Replacements in a minibinder against an AMP-binding enzyme C-terminal domain

The target was an AMP-binding enzyme C-terminal domain-containing protein from Alphaproteobacteria.

Target sequence: MKIRGYRINLREVEEAVLKHPEVAAVAVVDRVADDATRYLAAVVETTEGAELSLRALKRHLSESLPAYMAPETLEIVTELPKTSTGKVDRQALKAATDLEPVHP

Starting binder: GPPPPRRLRYIFRLWPKGFPPMVIRDRPEEIEAARRALERLRRIDPALGARYWRLFLVAVEDIRREAQ

The two are predicted to dock like this:
Amino acid sequence: MKIRGYRINLREVEEAVLKHPEVAAVAVVDRVADDATRYLAAVVETTEGAELSLRALKRHLSESLPAYMAPETLEIVTELPKTSTGKVDRQALKAATDLEPVHP
Amino acid sequence: GPPPPRRLRYIFRLWPKGFPPMVIRDRPEEIEAARRALERLRRIDPALGARYWRLFLVAVEDIRREAQ
């Protein structure tokens, strides 16, 4: 897919994210922000005791990927959403672009 | 010329099993709402709450560093 004129292979980004020792599973998806900017989001399951942050993830990725391939947002989930066939539900992940405050 | 476009603010979403997602970004009211939701989570599931509390603190520190 293309972001800001760059062709990005999402699988390549996912493989690099998965190499981080605190990442147990990952999906990388593209999203559209409020200002129409396209960006990458990393959605991860972490190991127990993880202290993974977006800064730490970007630092890790900079060792093997150019900066334009790094995700702009980090979402930490207990379990990646699955379709009825047990595969990661990428449609659900792409639709989760809620930038509005969560009301209790 | 105009200032360069501001990049997306750091956005963390913490999505504990069985709970609504908590969005954490550079907005004090959202950070406070996430804190309250995590306090409720810790009462219901202390182990999961402790896990996500740690991630919440890291996320807040990340946001502060990016805000200058």
């Amino acid at each position: 897919m293309k972001i800001r004129g760059y062709r990005i292979n999402l699988r390549e980004v996912e493989e690099a994210v998965l190499k981080h020792p605190e990442v147990a599973a990952v999906a990388v998806v593209d999203r559209v922000a409020d200002d129409a900017t396209r960006y990458l989001a990393a959605v991860v399951e972490t190991t127990e005791g993880a202290e993974l942050s977006l800064r730490a993830l970007k630092r890790h990725l900079s060792e093997s990927l150019p900066a334009y391939m790094a995700p702009e947002t980090l979402e930490i989930v207990t379990e990646l959403p699955k379709t009825s066939t047990g595969k990661v539900d990428r449609q659900a992940l792409k639709a989760a672009t809620d930038l509005e405050p969560v009301h209790p | 010329g105009p200032p360069p476009p501001r990049r997306l603010r750091y956005i963390f979403r913490l999505w504990p099993k069985g709970f609504p997602p908590m969005v954490i970004r550079d907005r004090p009211e959202e950070i406070e709402a996430a804190r309250r939701a995590l306090e409720r989570l810790r009462r219901i599931d202390p182990a999961l709450g402790a896990r996500y509390w740690r991630l919440f603190l890291v996320a807040v520190e990340d946001i502060r560093r990016e805000a200058q």

All structures and effects described here are computed predictions, and none was checked at the bench.

1. R13K + D62L was predicted to be severely damaging, so the starting design remained the baseline. Binder Arg13 had formed a salt bridge with target Glu75, while binder Asp62 had hydrogen-bonded to the backbone of target Leu54 and Arg55. Leucine cannot make those side-chain bonds, but the candidate could not be placed reliably, leaving the cause uncertain.

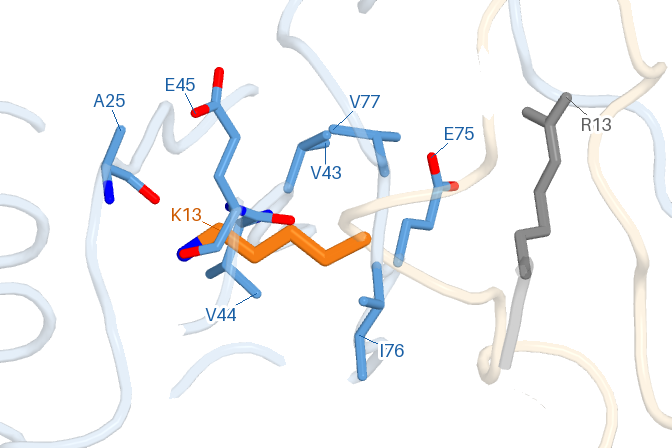
R13K laid onto the earlier pose near target Glu75, Ile76 and Val77, with the old side chain gray, the new one orange and target residues blue. In every panel, a dashed line is a polar contact in that particular model; the discussion ignores those that don't recur across predictions.

2. P21F + Y52Q underperformed badly in silico and was dropped. Binder Pro21, in a loop, had only grazed target Val102, whereas Tyr52 on the binder's second helix had hydrogen-bonded to target Thr78. No convincing complex emerged. Losing the ring at 52 may have mattered, though neither replacement was tried alone.

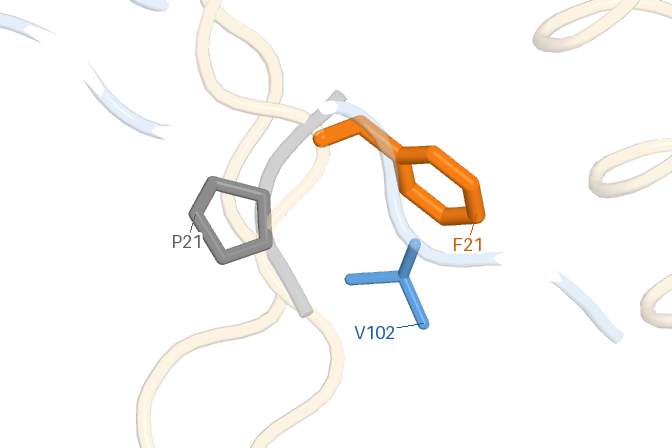
P21F beside target Val102.

3. R54Y + E66L was predicted to be very harmful and was rejected. It removed salt bridges from the binder's second helix, Arg54 to target Glu51 and Glu66 to target Arg55. Uncharged side chains plausibly suited these partners less well, but there was no dependable model to confirm it.

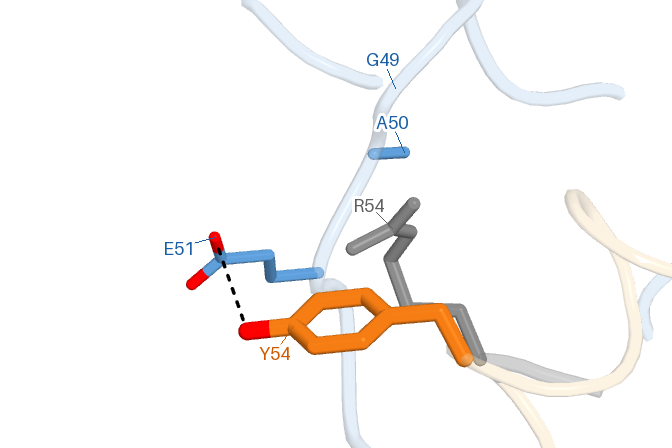
R54Y near target Gly49, Ala50 and Glu51.

4. Y10R + W15Y + A33S + R54N also fell far below the baseline in silico. Binder Tyr10 had rested against target Leu54, binder Trp15 against target Val77, and binder Arg54 had paired with target Glu51. Binder Ala33 lay outside the interface. The binding mode became uncertain, and no single replacement could be blamed.

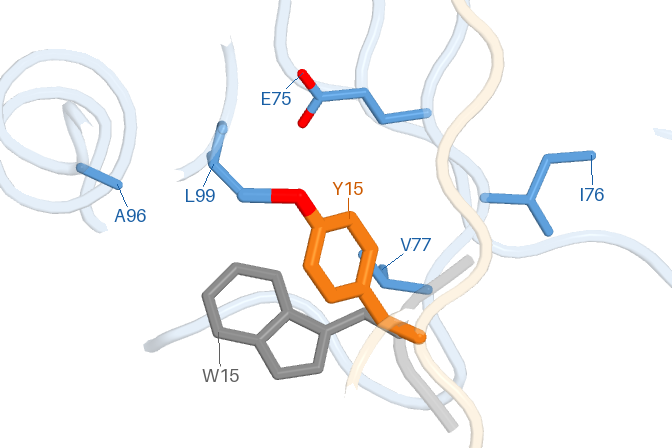
W15Y near target Ile76, Val77 and Leu99.

5. R13L + R40Q + L55K + V58A was predicted to be highly damaging and was discarded. Binder Leu55 had touched target Glu51 and Ile76, binder Val58 had touched target Glu51 and Ser53, and binder Arg40 had no stable partner. The candidate gave up Arg13's salt bridge and put a charge where leucine had met a hydrophobic side chain. Either could have hurt, but no trustworthy arrangement was found.

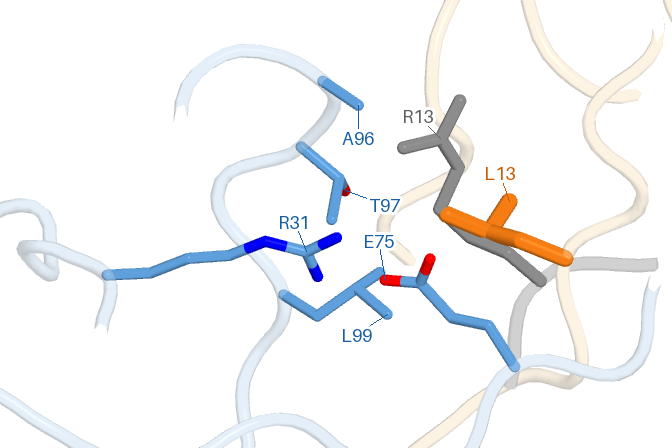
R13L near target Arg31, Glu75 and Ala96.

6. Y10S + F12N underperformed heavily in silico, leaving the baseline unchanged. On the binder's first strand, Tyr10 and Phe12 had both covered target Leu54, with Phe12 also reaching target Ser53 and Leu74. Small polar residues would cover those leucines poorly, which may be why no clear complex formed.

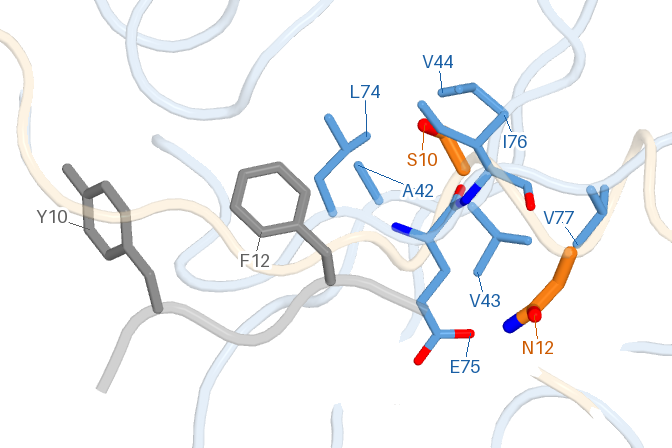
F12N and Y10S laid onto the earlier pose near target Leu74, Glu75 and Ile76.

7. Y10W + R13N + L14V + R40M was predicted to be harmful and was not kept. The binder shifted, and its Trp10 met target Ser53 instead of Leu54. Binder Asn13 kept a backbone bond to target Ile76 but lost the Glu75 salt bridge, while binder Val14 and Trp15 lost their links to Ile76. Met40 stayed clear of the target. Weaker strand pairing was a likely cost.

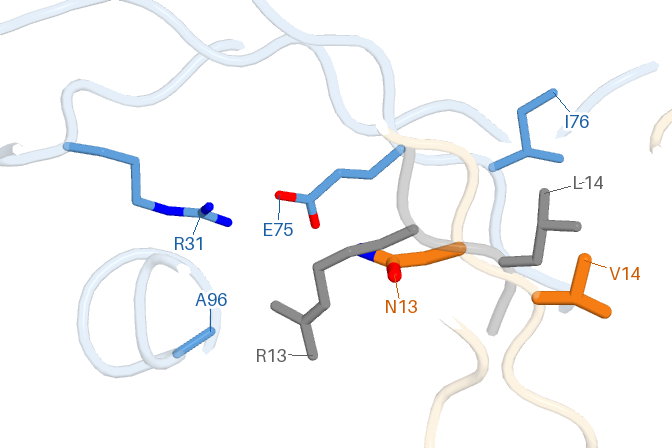
R13N and L14V near target Arg31, Glu75 and Ile76.

8. I11A + R13Y + Y52F + V58A outperformed the starting design in silico and became the baseline. The binder's first strand slid along the target's by two residues. Binder Arg9 now made a backbone bond to target Leu74, Ala11 to Leu74 and Ile76, and Tyr13 to Ile76 and Thr78, replacing Trp15's bond to Ile76.

Binder Tyr13 lay against target Glu75 and Val77, and Arg13's likely repulsion from target Arg31 was gone. Binder Tyr10 gained a bond to the target's Leu54 backbone. Binder Phe52 traded hydrogen bonds for packing against target Ile76 and Thr78, while Ala58 made only light contact. The new register probably helped, but the credit belonged to the whole set.

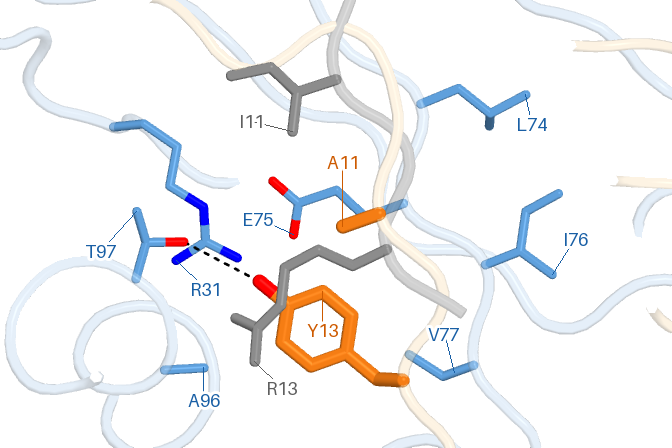
R13Y and I11A, with the old binder laid onto the new pose, near target Leu74, Glu75, Ile76 and Val77.

9. R6S + L8P was predicted to be advantageous, and both replacements were carried forward. Binder Ser6 gave up a salt bridge with target Asp34. Binder Leu8 had only brushed the target, whereas Pro8 settled against target Thr73 and bonded to it through the backbone. Binder Leu55 also reached target Leu52. Proline may have stiffened the loop leading into the paired strand.

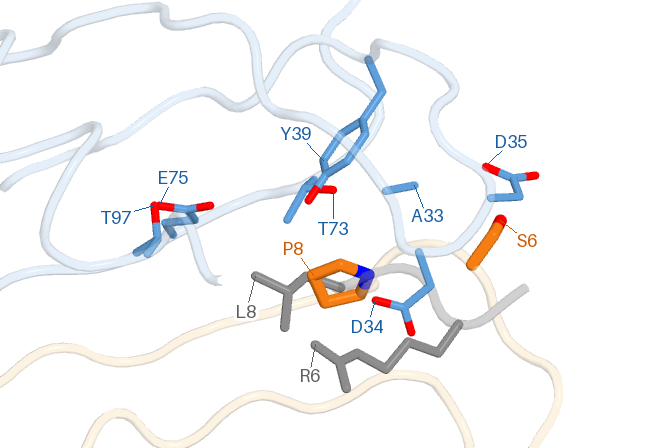
L8P and R6S near target Asp34, Tyr39 and Thr73.

10. A11F + Y13Q + L48D + R51H was predicted to be strongly damaging and was set aside. The strand returned to its original register, with binder Phe11 bonded to target Leu74 and Gln13 to Leu74 and Ile76. Binder Arg7 lost target Tyr39 and Glu72, and binder Pro8 lost its bond to Thr73. New side-chain bonds from binder Asp48 to target Thr78 and binder His51 to target Thr46 apparently could not compensate.

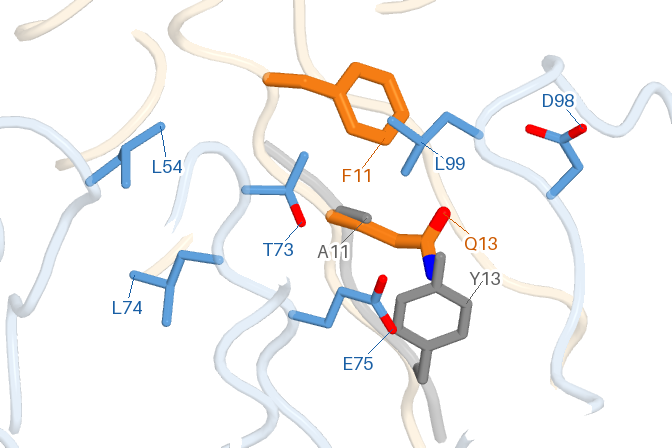
Y13Q and A11F, with the old binder laid onto the new pose, near target Thr73, Leu74 and Glu75.

11. S6H + R9Q + R51Y + F52Q underperformed by a wide margin in silico and was rejected, with no reliable complex to inspect. Binder Ser6 had been peripheral, binder Arg9 had paired with target Leu74, and binder Arg51 had bonded to target Thr46. Binder Phe52 had covered target Ile76, Val77 and Thr78. As in candidate 2, glutamine at 52 accompanied a large drop, suggesting that a ring suited this patch better.

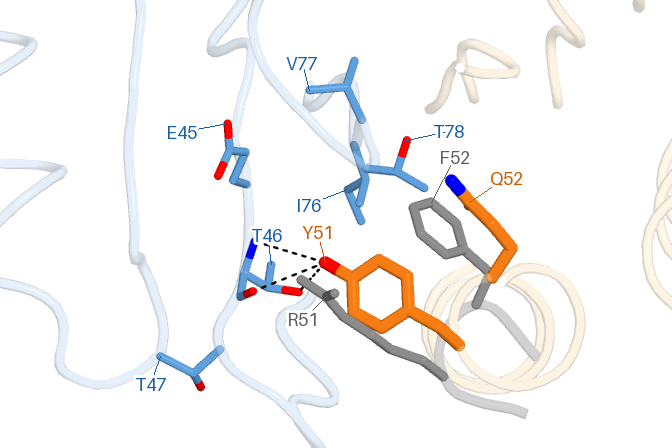
R51Y and F52Q near target Thr46, Ile76 and Thr78.

12. R9Y + L55I was predicted to be harmful, so the baseline stood. Binder Tyr9 preserved the backbone bond to target Leu74. Binder Ile55 kept target Thr46 and Ile76 but lost Ala50, Glu51 and Leu52, and binder Ala58 also lost Glu51. Isoleucine branches closer to the backbone and seemingly filled this space less well than leucine.

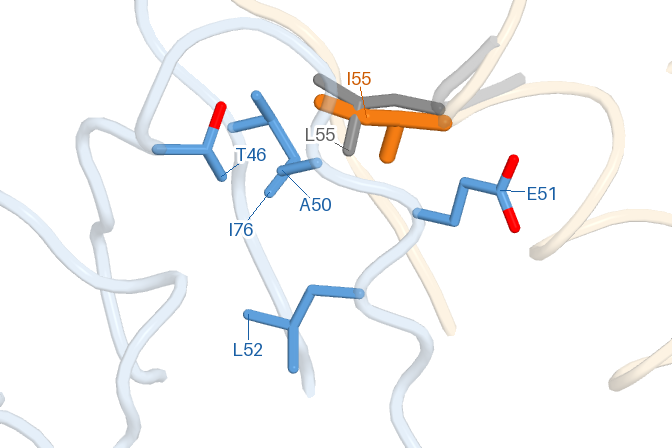
L55I among target Thr46, Ala50, Glu51, Leu52 and Ile76.

13. R7E + F12L was predicted to be tolerated, roughly matching the baseline without replacing it. Binder Glu7 let go of target Tyr39 and Glu72, but the binder shifted and its Arg9 took over both. Binder Leu12 touched target Leu74 as well as Ile76. These gains may have offset the lost backbone bonds from binder Pro8 and Arg9.

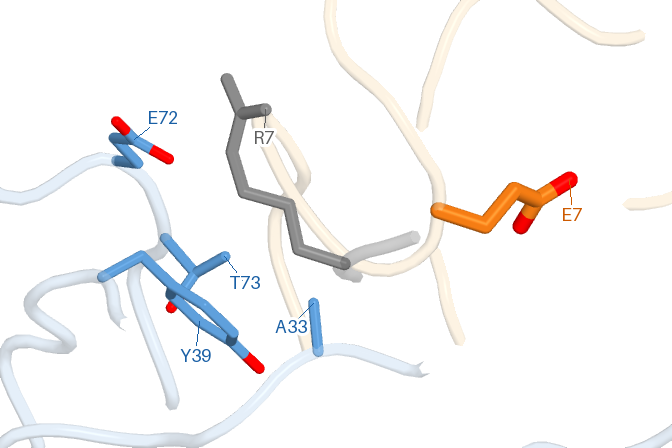
R7E near target Tyr39, Glu72 and Thr73.

14. P3R + D26F outperformed the baseline in silico and took its place. Neither position, one in the binder's opening loop and the other on its second strand, held a lasting target contact before or after. Binder Arg9 gained target Leu54, while binder Trp15 lost target Pro81 and Leu93, and binder Leu55 lost target Leu52. The contacts did not explain the improvement.

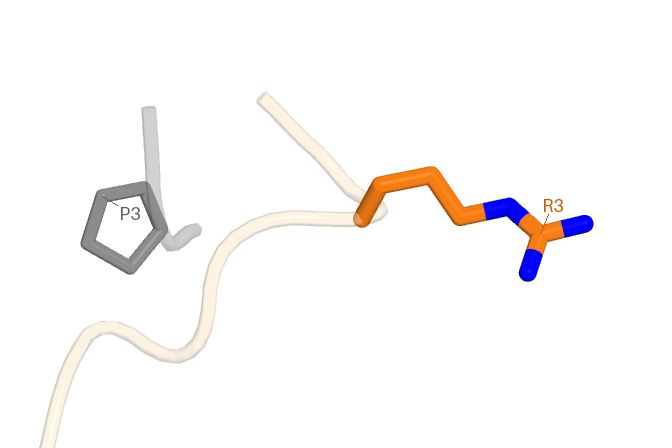
P3R, with the old binder laid onto the new pose and no target residue close enough to draw.

15. R7E + R51Q was predicted to be damaging and was dropped. Binder Glu7 still touched target Tyr39, but it lost the Glu72 salt bridge and sat near the similarly charged target Asp34. Binder Pro8 lost its bond to target Thr73, although binder Gln51 gained one to Thr46. Unlike in candidate 13, Arg9 did not take over the salt bridge, perhaps explaining the difference.

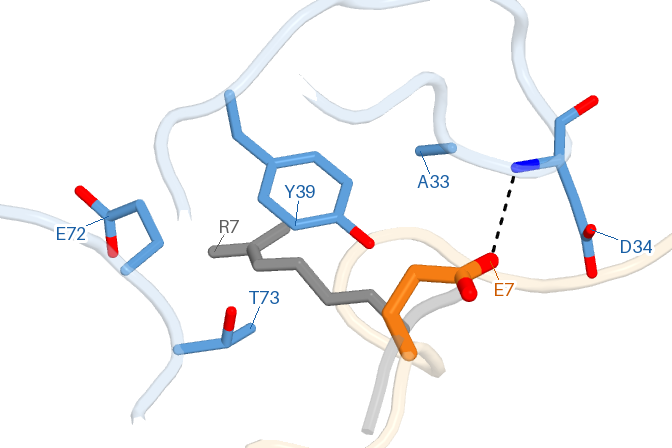
R7E near target Asp34, Tyr39 and Glu72.

16. P8A + R25A underperformed sharply in silico and was not retained. Binder Ala8 lost the backbone bond to target Thr73, and binder position 25 merely skimmed the target's C-terminal tail either way. New bonds from binder Arg51 to target Thr46 and binder Asp62 to target Ser53 did not rescue it. The result fitted a role for proline in shaping the loop, without isolating it.

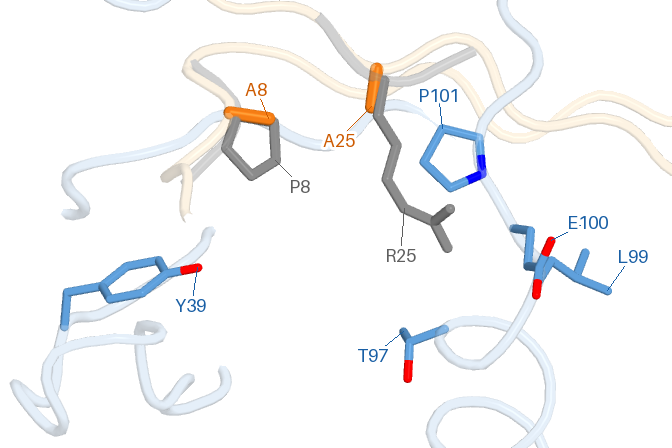
R25A and P8A near target Tyr39, Leu99 and Glu100.

17. R7I + Y10F was predicted to be very harmful and was discarded. Binder Ile7 stayed against target Tyr39 but could not pair with Glu72. Binder Phe10 kept target Leu54 and Leu74, yet lost Ser53 and, lacking a hydroxyl, the bond to the Leu54 backbone. Binder Asp62 gained a bond there, while binder Arg9 lost touch with Leu54. Hydrophobic contact alone seemed insufficient at these positions.

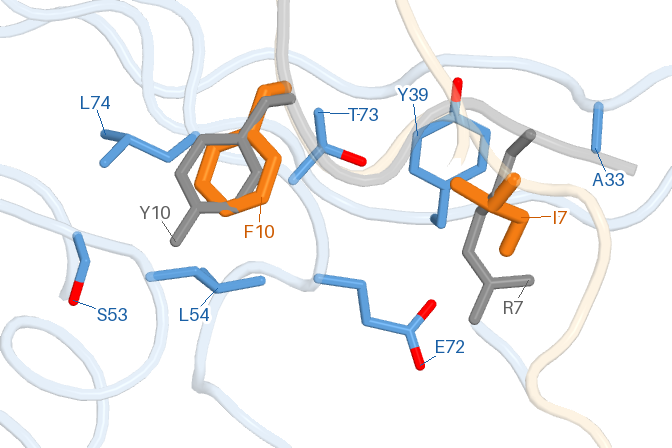
R7I and Y10F near target Tyr39, Leu54, Glu72 and Leu74.

18. R9S + L14F + R25N + D62Y left the baseline far ahead in silico. Binder Arg9 had lain against target Leu54 and binder Asp62 against target Ser53 and Arg55, while binder Leu14 and Arg25 had been marginal. Shortening position 9 or enlarging 62 may have hurt, but the complex was too uncertain to tell.

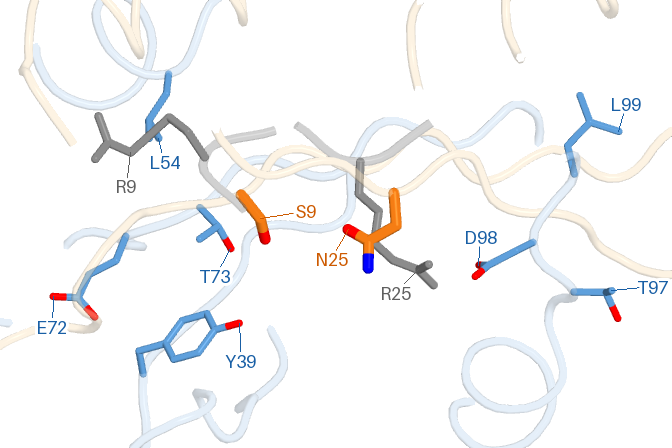
R9S and R25N near target Leu54, Glu72 and Leu99.

19. S6L + D62E was predicted to be harmful and was not adopted. Binder Leu6, like serine, hardly reached the target loop around Asp34. The longer binder Glu62 added hydrogen bonds to target Ser53 and the backbone of Leu54 and Arg55, so the contacts offered no clear reason for the decline.

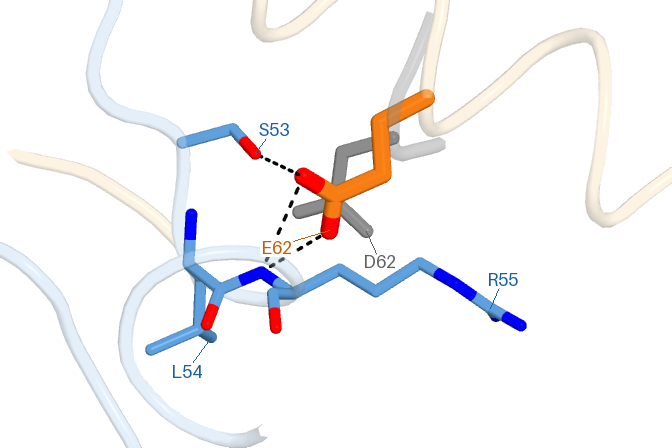
D62E beside target Ser53, Leu54 and Arg55.

The best design was candidate 14, carrying P3R + R6S + L8P + I11A + R13Y + D26F + Y52F + V58A. It far outperformed the start in silico, with a confidently predicted interface.

Final binder: GPRPPSRPRYAFYLWPKGFPPMVIRFRPEEIEAARRALERLRRIDPALGARFWRLFLAAVEDIRREAQ

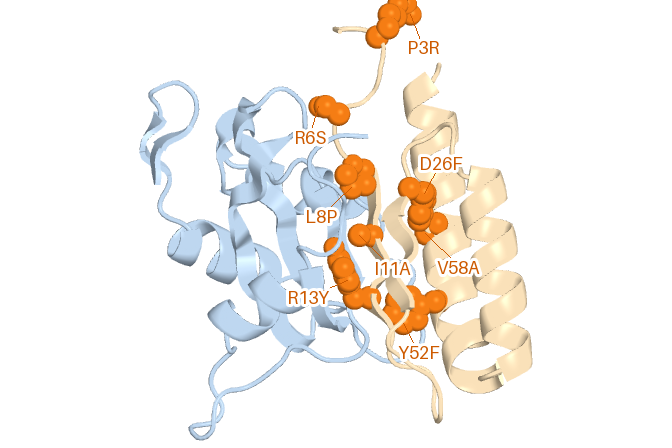
The whole final complex, with the target pale blue, the binder pale orange and side chains differing from the start as orange spheres.

The predictions favored a binder strand paired with target Leu74 to Thr78 through the backbone of positions 9, 11 and 13, with small alanine at 11 and aromatic tyrosine at 13. Leading into it, they favored proline at binder position 8 and an arginine within reach of target Glu72. Binder Tyr10 supplied both a ring for target Leu54 and Leu74 and a hydroxyl for the Leu54 backbone, while position 12 accepted phenylalanine or leucine against target Ile76.

On the binder's second helix, the models favored hydrophobic Leu48, Phe52 and Leu55 over the patch around target Ile76 and Thr78, Arg54 opposite target Glu51, and short, acidic Asp62 beside target Ser53 and Arg55. They disfavored candidates that put polar side chains at 52 or 55, replaced Tyr10 or Asp62, or restored the original strand register. Extra hydrogen bonds did not guarantee a predicted gain, and because replacements always came in groups, each single-position preference remained an inference.